Side-chain swaps in a minibinder against a Cyanophyceae protein

The target is a nucleotide-diphospho-sugar transferase domain-containing protein from Cyanophyceae.

Target sequence: MNNLEFGIITPSYAPDFERCKLLSWSIQNFISPAVTHYIIVDARDLPLFRQLKSPNTEIIAVESMLPWWIQRLPLVKNGWLSLKTVFIRNWLLQQIVKLAVAQHINKDIFVFVDSDVTFIRPFNLQSFVREDQTRLFRVPNQYNREFVTKYPRFEKWRQTASNLLGINQSKLPTSGYVGNIITWRHDNLLKLYEHIEKVSGRGWMKTICGSLHLSEYILYGIFVDQVLQDKSGHYYDSERICHEYWSNKSMSDQQLQKFFAETLPEDKAVMISAKAGITPQRYQQLLLVD

Starting binder sequence: NDGDEEYAKELIKLFKEFAEFEKIFDKLKKKLKKAFKKSGGGNNPEKKKKYKKLMKALQIAQDRVDKKFEKKFKKIKKKYKERQ

Computed backbone of the complex, before any changes:
Amino acid sequence: MNNLEFGIITPSYAPDFERCKLLSWSIQNFISPAVTHYIIVDARDLPLFRQLKSPNTEIIAVESMLPWWIQRLPLVKNGWLSLKTVFIRNWLLQQIVKLAVAQHINKDIFVFVDSDVTFIRPFNLQSFVREDQTRLFRVPNQYNREFVTKYPRFEKWRQTASNLLGINQSKLPTSGYVGNIITWRHDNLLKLYEHIEKVSGRGWMKTICGSLHLSEYILYGIFVDQVLQDKSGHYYDSERICHEYWSNKSMSDQQLQKFFAETLPEDKAVMISAKAGITPQRYQQLLLVD
Amino acid sequence: NDGDEEYAKELIKLFKEFAEFEKIFDKLKKKLKKAFKKSGGGNNPEKKKKYKKLMKALQIAQDRVDKKFEKKFKKIKKKYKERQ
Repeated sequence: MNNLEFGIITPSYAPDFERCKLLSWSIQNFISPAVTHYIIVDARDLPLFRQLKSPNTEIIAVESMLPWWIQRLPLVKNGWLSLKTVFIRNWLLQQIVKLAVAQHINKDIFVFVDSDVTFIRPFNLQSFVREDQTRLFRVPNQYNREFVTKYPRFEKWRQTASNLLGINQSKLPTSGYVGNIITWRHDNLLKLYEHIEKVSGRGWMKTICGSLHLSEYILYGIFVDQVLQDKSGHYYDSERICHEYWSNKSMSDQQLQKFFAETLPEDKAVMISAKAGITPQRYQQLLLVD
Repeated sequence: NDGDEEYAKELIKLFKEFAEFEKIFDKLKKKLKKAFKKSGGGNNPEKKKKYKKLMKALQIAQDRVDKKFEKKFKKIKKKYKERQ
């Protein structure tokens, strides 16, 4: 019980390889070698990503996590064929893969870290556990009336979660659950599958494949908050441990230096959005000054 | 190229046929749920047990259709691999 096993989960793809390589380097330097890093990519990208394989880094094909009825077609680069829709976009498939990890990876706690995150300090992942309860990032009252009016897609994500979970929309929490380092429990994912199947009368993956407005982090967060409650094995934490740049605008070298100078002692990682178009080579030497 | 196009056409045709069976199962499950609610089944343990039994039987039938289509898919994929 006191030595829960962690797996770090990173879905990735060829355009993000250099970012994923920097993430992999930072895990090797700052995270215990007892923690396994699982990099999940399309089978066609395996030759590229196998360069990152090590005793504690495994490369998994997305196709090994999918049923026979989800298939990539020849001549279709960015899509998948499925039962619920003829075409599934890659963004939904990545969410399905994150939800499916409990069926394929035998770890107690999954730590979701995208390719554009880089650890900057030694970080003991056991610090996510307090008295056998696991951290879940939660921001109280994030989805207030003003936020939902400005960003209506978040309301669609909450509505989708309510439908999948069979929850009255009037009882949905206003808390946010989206962040850059997210911890989920293996046993809660198994319970989530069962719950979705009980509500829908269908397999959980078939049920989700029809969704247009899904956020896996919001779905899991609401499930913990409203269905499992005290039985979830989570404690909530609103403290951020990642220094983030979410803009799609590039940064000058001076702006990058300022960004890294603004890290706080509690920051264990940085995130520079891939949408900003900044290659890791422009800032990786700044990671070494601390 | 010609093998890739034929494979894609065969898969699309298979998945469209499979999707029609999925629509039928969805419709049948919906009708069963509606009849259960109309009968006041939630307040009657015997009706609740019968509902669960019928839903399970429907799921078993759906699983059989899944297996049949998986076999058809495997044949199509094998034919495609042989042409490569």

All structures and binding outcomes here are computed predictions, untested by experiment.

1. If we introduce L11I and F15D, the prediction is much looser binding. In the starting binder's first helix, Leu11 rests against target Leu73, and Phe15 against target Trp68, Trp69, Leu81 and Ser82. The variant cannot be placed reliably on the target. A charge among these largely nonpolar residues may be costly, but the effects of the two swaps cannot be separated.

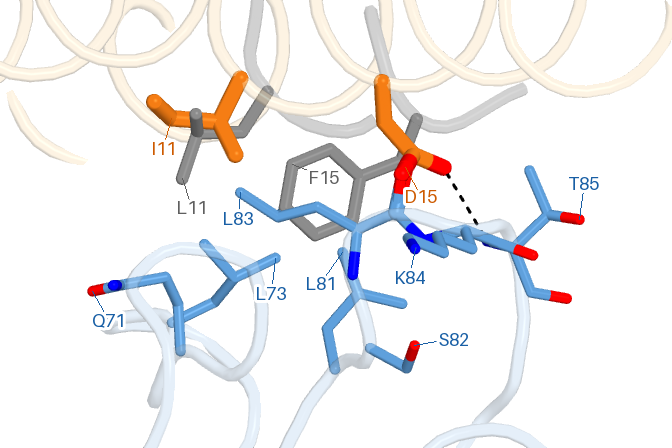
F15D and L11I beside target Leu73, Leu81 and Ser82, with old side chains gray, new ones orange and target residues blue. Only one of the repeated predictions is pictured each time, with dashes for its possible hydrogen bonds; the description keeps to bonds found in a majority of the models.

2. With E70D, the binder is expected to bind far less avidly than the starting design. Glu70, in its second helix, lies against target Trp68, and the variant has no dependable bound structure. Aspartate keeps the charge but is one methylene shorter, which suggests that reach matters here.

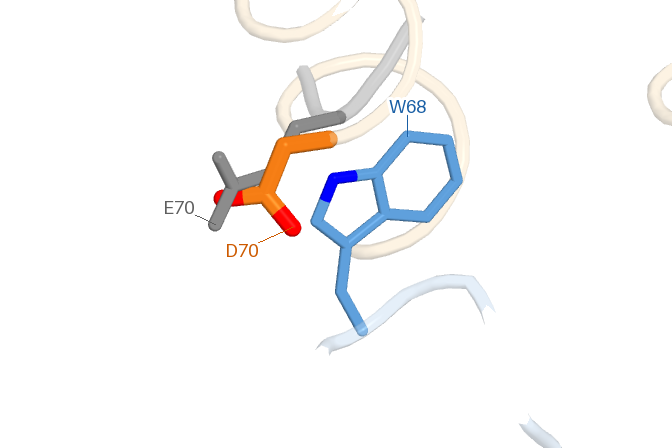
E70D near target Trp68, with the variant superimposed on the earlier design's pose.

3. If the binder is given E22Y, it is predicted to bind worse than the starting design. Glu22, in the first helix, touches target Leu83 and forms a salt bridge with target Lys206. Where tyrosine would sit is uncertain, but a bulky neutral ring plausibly suits this site less well than a smaller polar group.

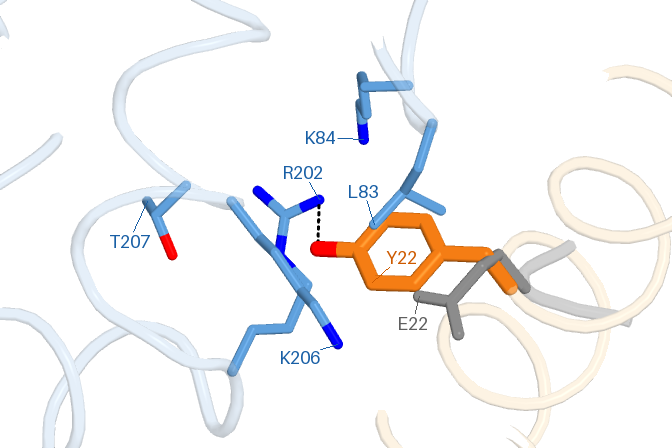
E22Y with target Leu83, Lys84, Arg202 and Lys206.

4. With D66W, the modelled hold of the binder on the target loosens. Asp66, in the second helix, also pairs with target Lys206 in the starting design. No trustworthy complex emerges with tryptophan, so the lost charge and the added bulk are both possible causes.

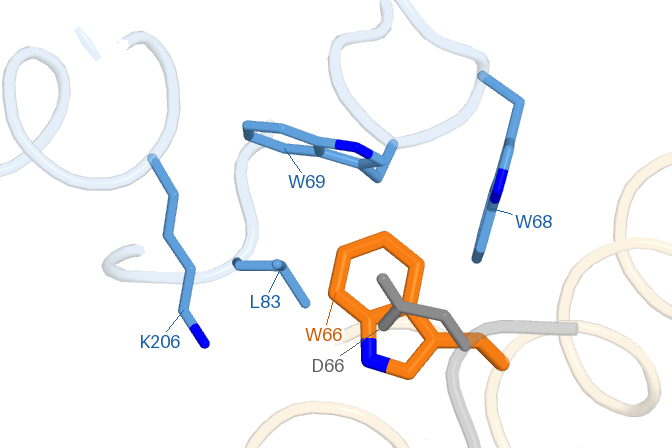
D66W with target Trp68, Trp69, Leu83 and Lys206.

5. The prediction for K29L with D66T is strongly affinity-reducing. In the starting design, first-helix Lys29 hydrogen-bonds to the backbone of target Gly201. Leucine cannot make that bond, nor can threonine keep the salt bridge from binder Asp66 to target Lys206. Either loss could matter, and the variant's placement is unresolved.

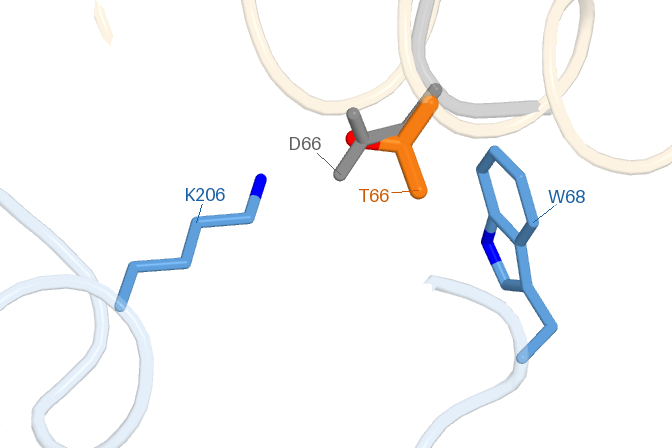
D66T near target Trp68 and Lys206, with the variant overlaid on the earlier design's pose.

6. If we introduce E70V, the computed result is much looser binding, and the starting design remains the best design so far. No reliable arrangement shows what replaces the contact between binder Glu70 and target Trp68. Valine, like aspartate, may be too short, and both are less favorable in a helix than glutamate.

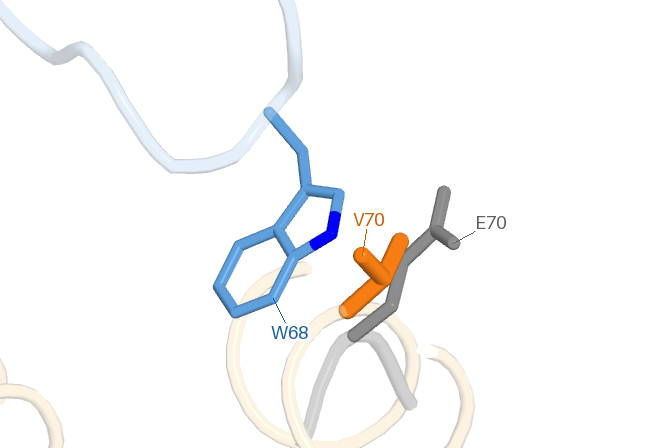
E70V near target Trp68, with the variant set onto the earlier design's pose.

7. With F15Q, the binder is expected to bind far more avidly, and this variant becomes the best design so far. Gln15 gives up phenylalanine's contacts with target Trp68, Trp69 and Ser82, keeps Leu81, adds Leu83 and hydrogen-bonds to the backbone of Thr85. Elsewhere, binder Glu5 now meets target Leu75, and binder Phe18 and Glu22 meet target Lys84, while binder Phe69 eases away from target Trp68. Glutamine probably suits the site because its methylenes can lie against leucines while its neutral amide satisfies a backbone group.

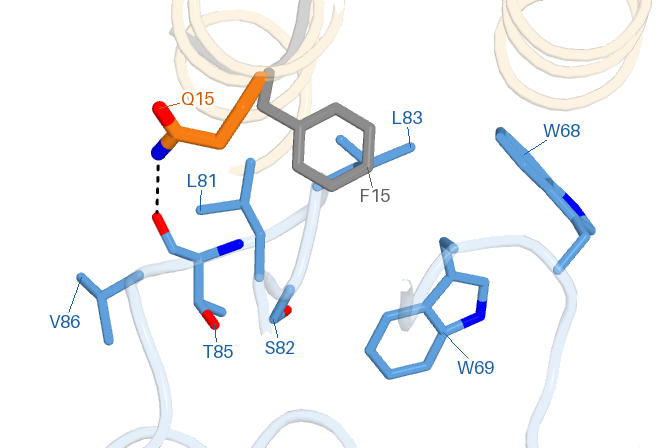
F15Q with target Trp68, Trp69, Leu81, Ser82, Leu83 and Thr85.

8. If the binder is also given A8Q and K30D, it is predicted to bind better, and both first-helix swaps are carried forward with F15Q. Ala8 only grazes target Leu73, whereas Gln8 lies along target Leu73, Pro74 and Leu75 and hydrogen-bonds to the Leu75 backbone. Lys30 has no lasting partner, whereas Asp30 forms a salt bridge with target Arg202. Binder Leu11 loses its contact with target Leu73. Fuller coverage of the loop and a better charge match could each contribute, and neither swap is tested alone.

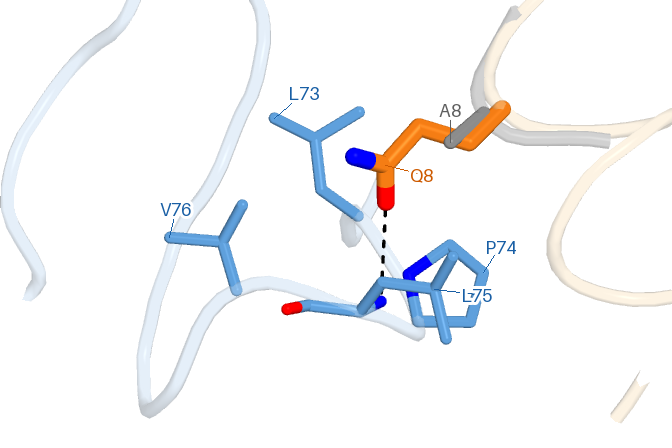
A8Q with target Leu73, Pro74, Leu75 and Val76.

9. With E70K, the modelled hold is about the same as in the best design so far, and the swap is not kept. Lys70 lies against target Trp68, as glutamate does. Tolerance of the reversed charge suggests that a long side chain matters more here than the sign at its tip.

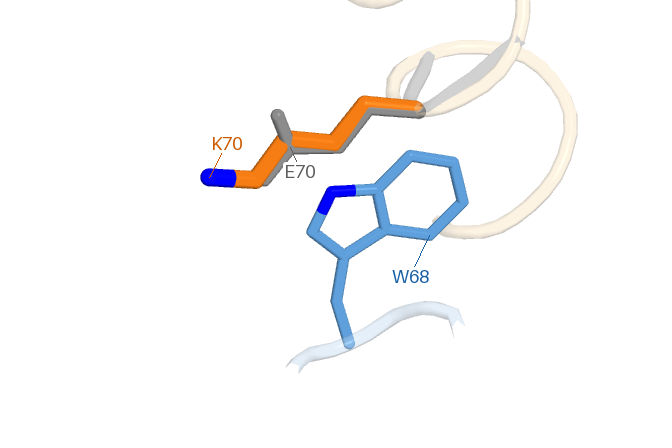
E70K beside target Trp68.

10. The prediction for E22N is roughly affinity-neutral, so the binder retains Glu22. Asparagine keeps glutamate's packing against target Lys84 and Lys206, but makes a hydrogen bond to Lys206 in place of the salt bridge. A new hydrogen bond also joins the backbones of binder Ala19 and target Leu83. These bonds may offset the lost charge pairing.

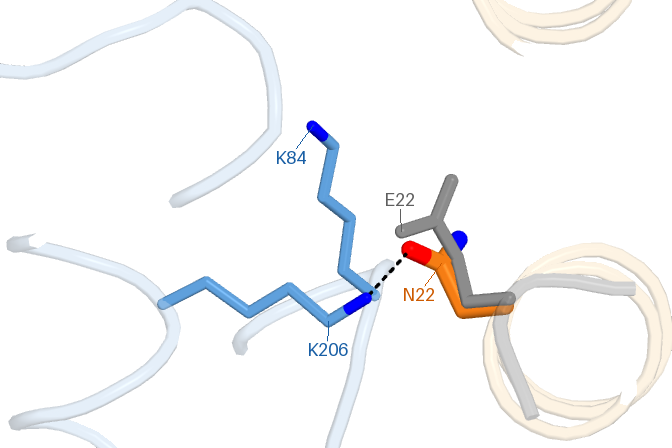
E22N with target Lys84 and Lys206.

11. If we introduce E70M, the prediction is much looser binding than for the best design so far. Binder Glu70 contacts target Trp68, but the methionine variant finds no convincing position on the target. Since methionine is long, reach alone cannot explain the results at this position. A charged, water-compatible tip may be needed as well.

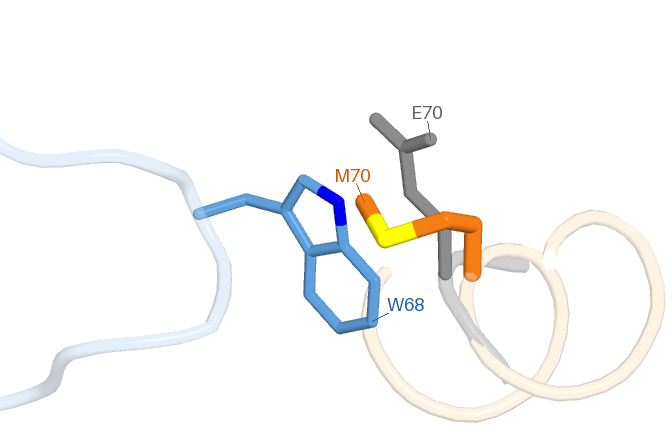
E70M near target Trp68, with the variant superimposed on the earlier design's pose.

12. With Q15F, the binder is expected to bind far less avidly, so Gln15 stays. Phenylalanine returns to target Trp68, Trp69, Leu81 and Ser82 and cannot bond to the Thr85 backbone. Binder Phe69 regains target Trp68, but binder Phe18 and Glu22 stop packing against target Lys84 and Lys206, respectively. Binder Asp66 also loses the salt bridge it has by now formed with target Lys84. The reversal supports the inference that residue 15 influences how both helices sit.

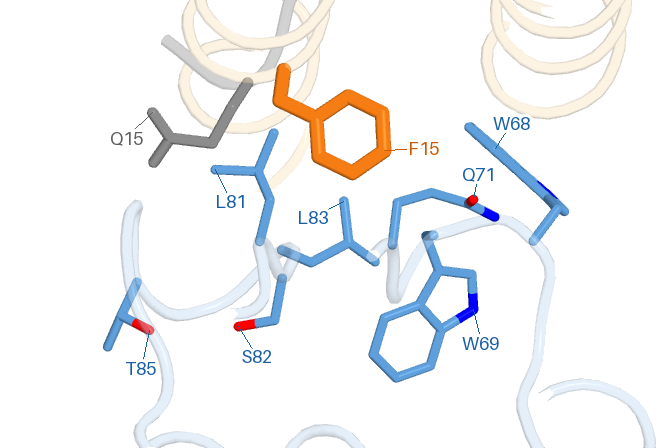
Q15F with target Trp68, Trp69, Leu81, Ser82, Leu83 and Thr85.

13. If the binder is given K56R, it is predicted to bind much like the best design so far, and the swap is set aside. Neither lysine nor arginine at this second-helix position makes persistent contact with the target, which probably explains why exchanging one positive side chain for another matters little.

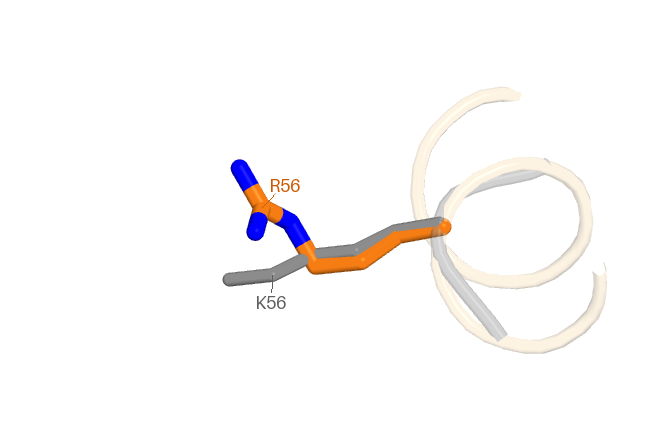
K56R, with no target residue near enough to be drawn.

14. With E5L and F69N, the modelled hold on the target loosens, and neither swap is kept. In the first helix, Leu5 meets target Leu75 as Glu5 does. In the second, Asn69 only brushes target Trp68, like Phe69. Binder Gln8 loses its packing against target Pro74, which may contribute, but contacts at the swapped positions do not explain the decline or single out either swap.

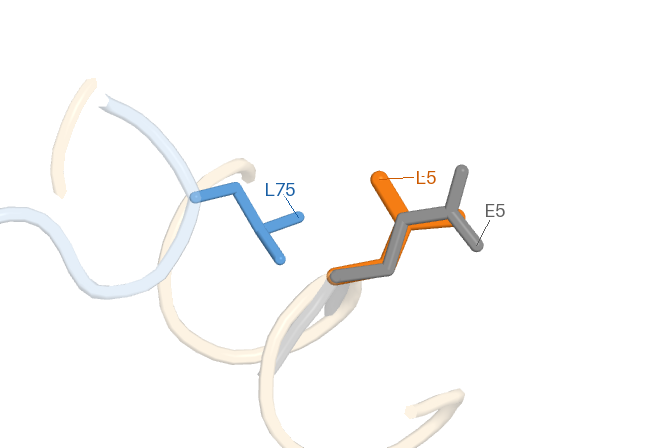
E5L beside target Leu75.

15. The prediction for E22N with E70K is roughly affinity-neutral, as for each alone, and the best design so far stands. Asn22 again replaces the salt bridge to target Lys206 with a hydrogen bond, and Lys70 preserves the contact with target Trp68. Binder Leu11 regains target Leu73, while binder Ala19 touches target Thr85 and bonds backbone to backbone with target Leu83. Added contacts thus need not improve predicted binding.

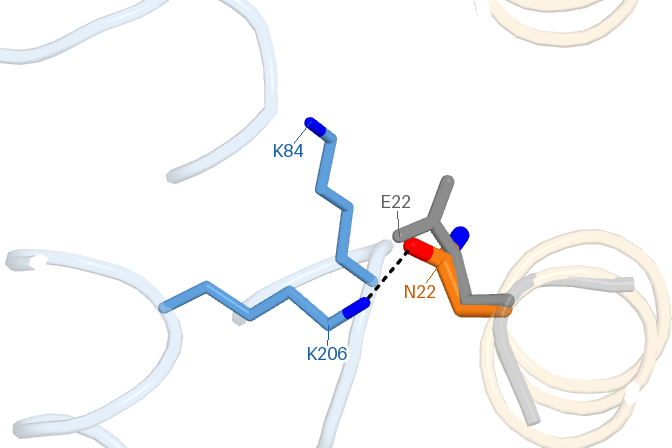
E22N beside target Lys84 and Lys206.

16. If we introduce N43G, predicted binding holds about steady, and the swap is not adopted. The position lies in a binder loop, where neither asparagine nor glycine engages the target consistently. Any flexibility that glycine adds seems to have little bearing on the interface.

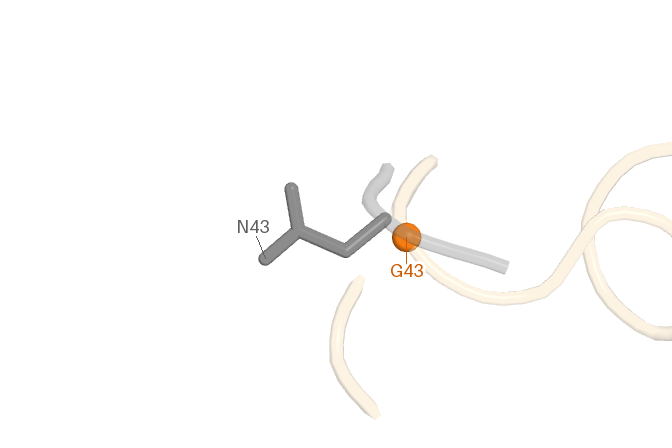
N43G, with no target residue within drawing range.

The best design overall carries A8Q, F15Q and K30D. It has a confidently modelled interface and is predicted to bind far better than the starting design.

Final binder sequence: NDGDEEYQKELIKLQKEFAEFEKIFDKLKDKLKKAFKKSGGGNNPEKKKKYKKLMKALQIAQDRVDKKFEKKFKKIKKKYKERQ

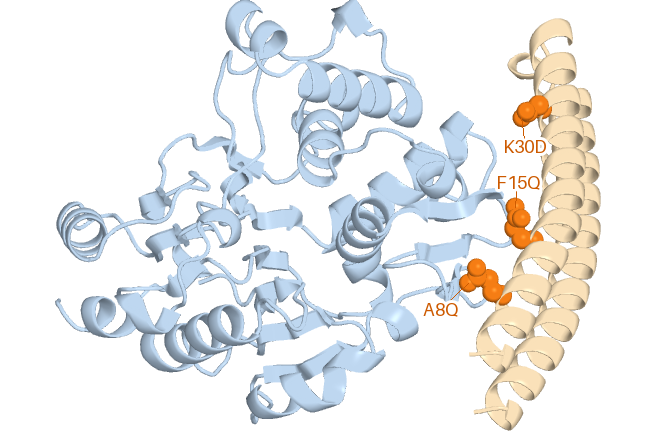
The whole final complex, with the target pale blue, the binder pale orange and side chains that differ from the start as orange spheres.

Against this target, the predictions favor side chains that both pack against leucines and hydrogen-bond to nearby backbone. The clearest case is binder Gln15, at target Leu81, Leu83 and Thr85. Binder Gln8 does likewise along target Leu73 to Leu75, flanked by binder Asp4, Glu5 and Tyr7, although its benefit is seen only together with Asp30.

The favored design also sets acidic Glu22, Asp26, Asp30 and Asp66 against the target's basic Lys84, Arg202 and Lys206, with asparagine an acceptable alternative at 22. It covers target Trp68 with aromatic Phe18 and Phe73 and a long, charged residue at 70, either glutamate or lysine.

The predictions disfavor phenylalanine at binder position 15, tyrosine at 22, tryptophan at 66, and aspartate, valine or methionine at 70. They also disfavor L11I with F15D, K29L with D66T, and E5L with F69N, each judged only as a pair.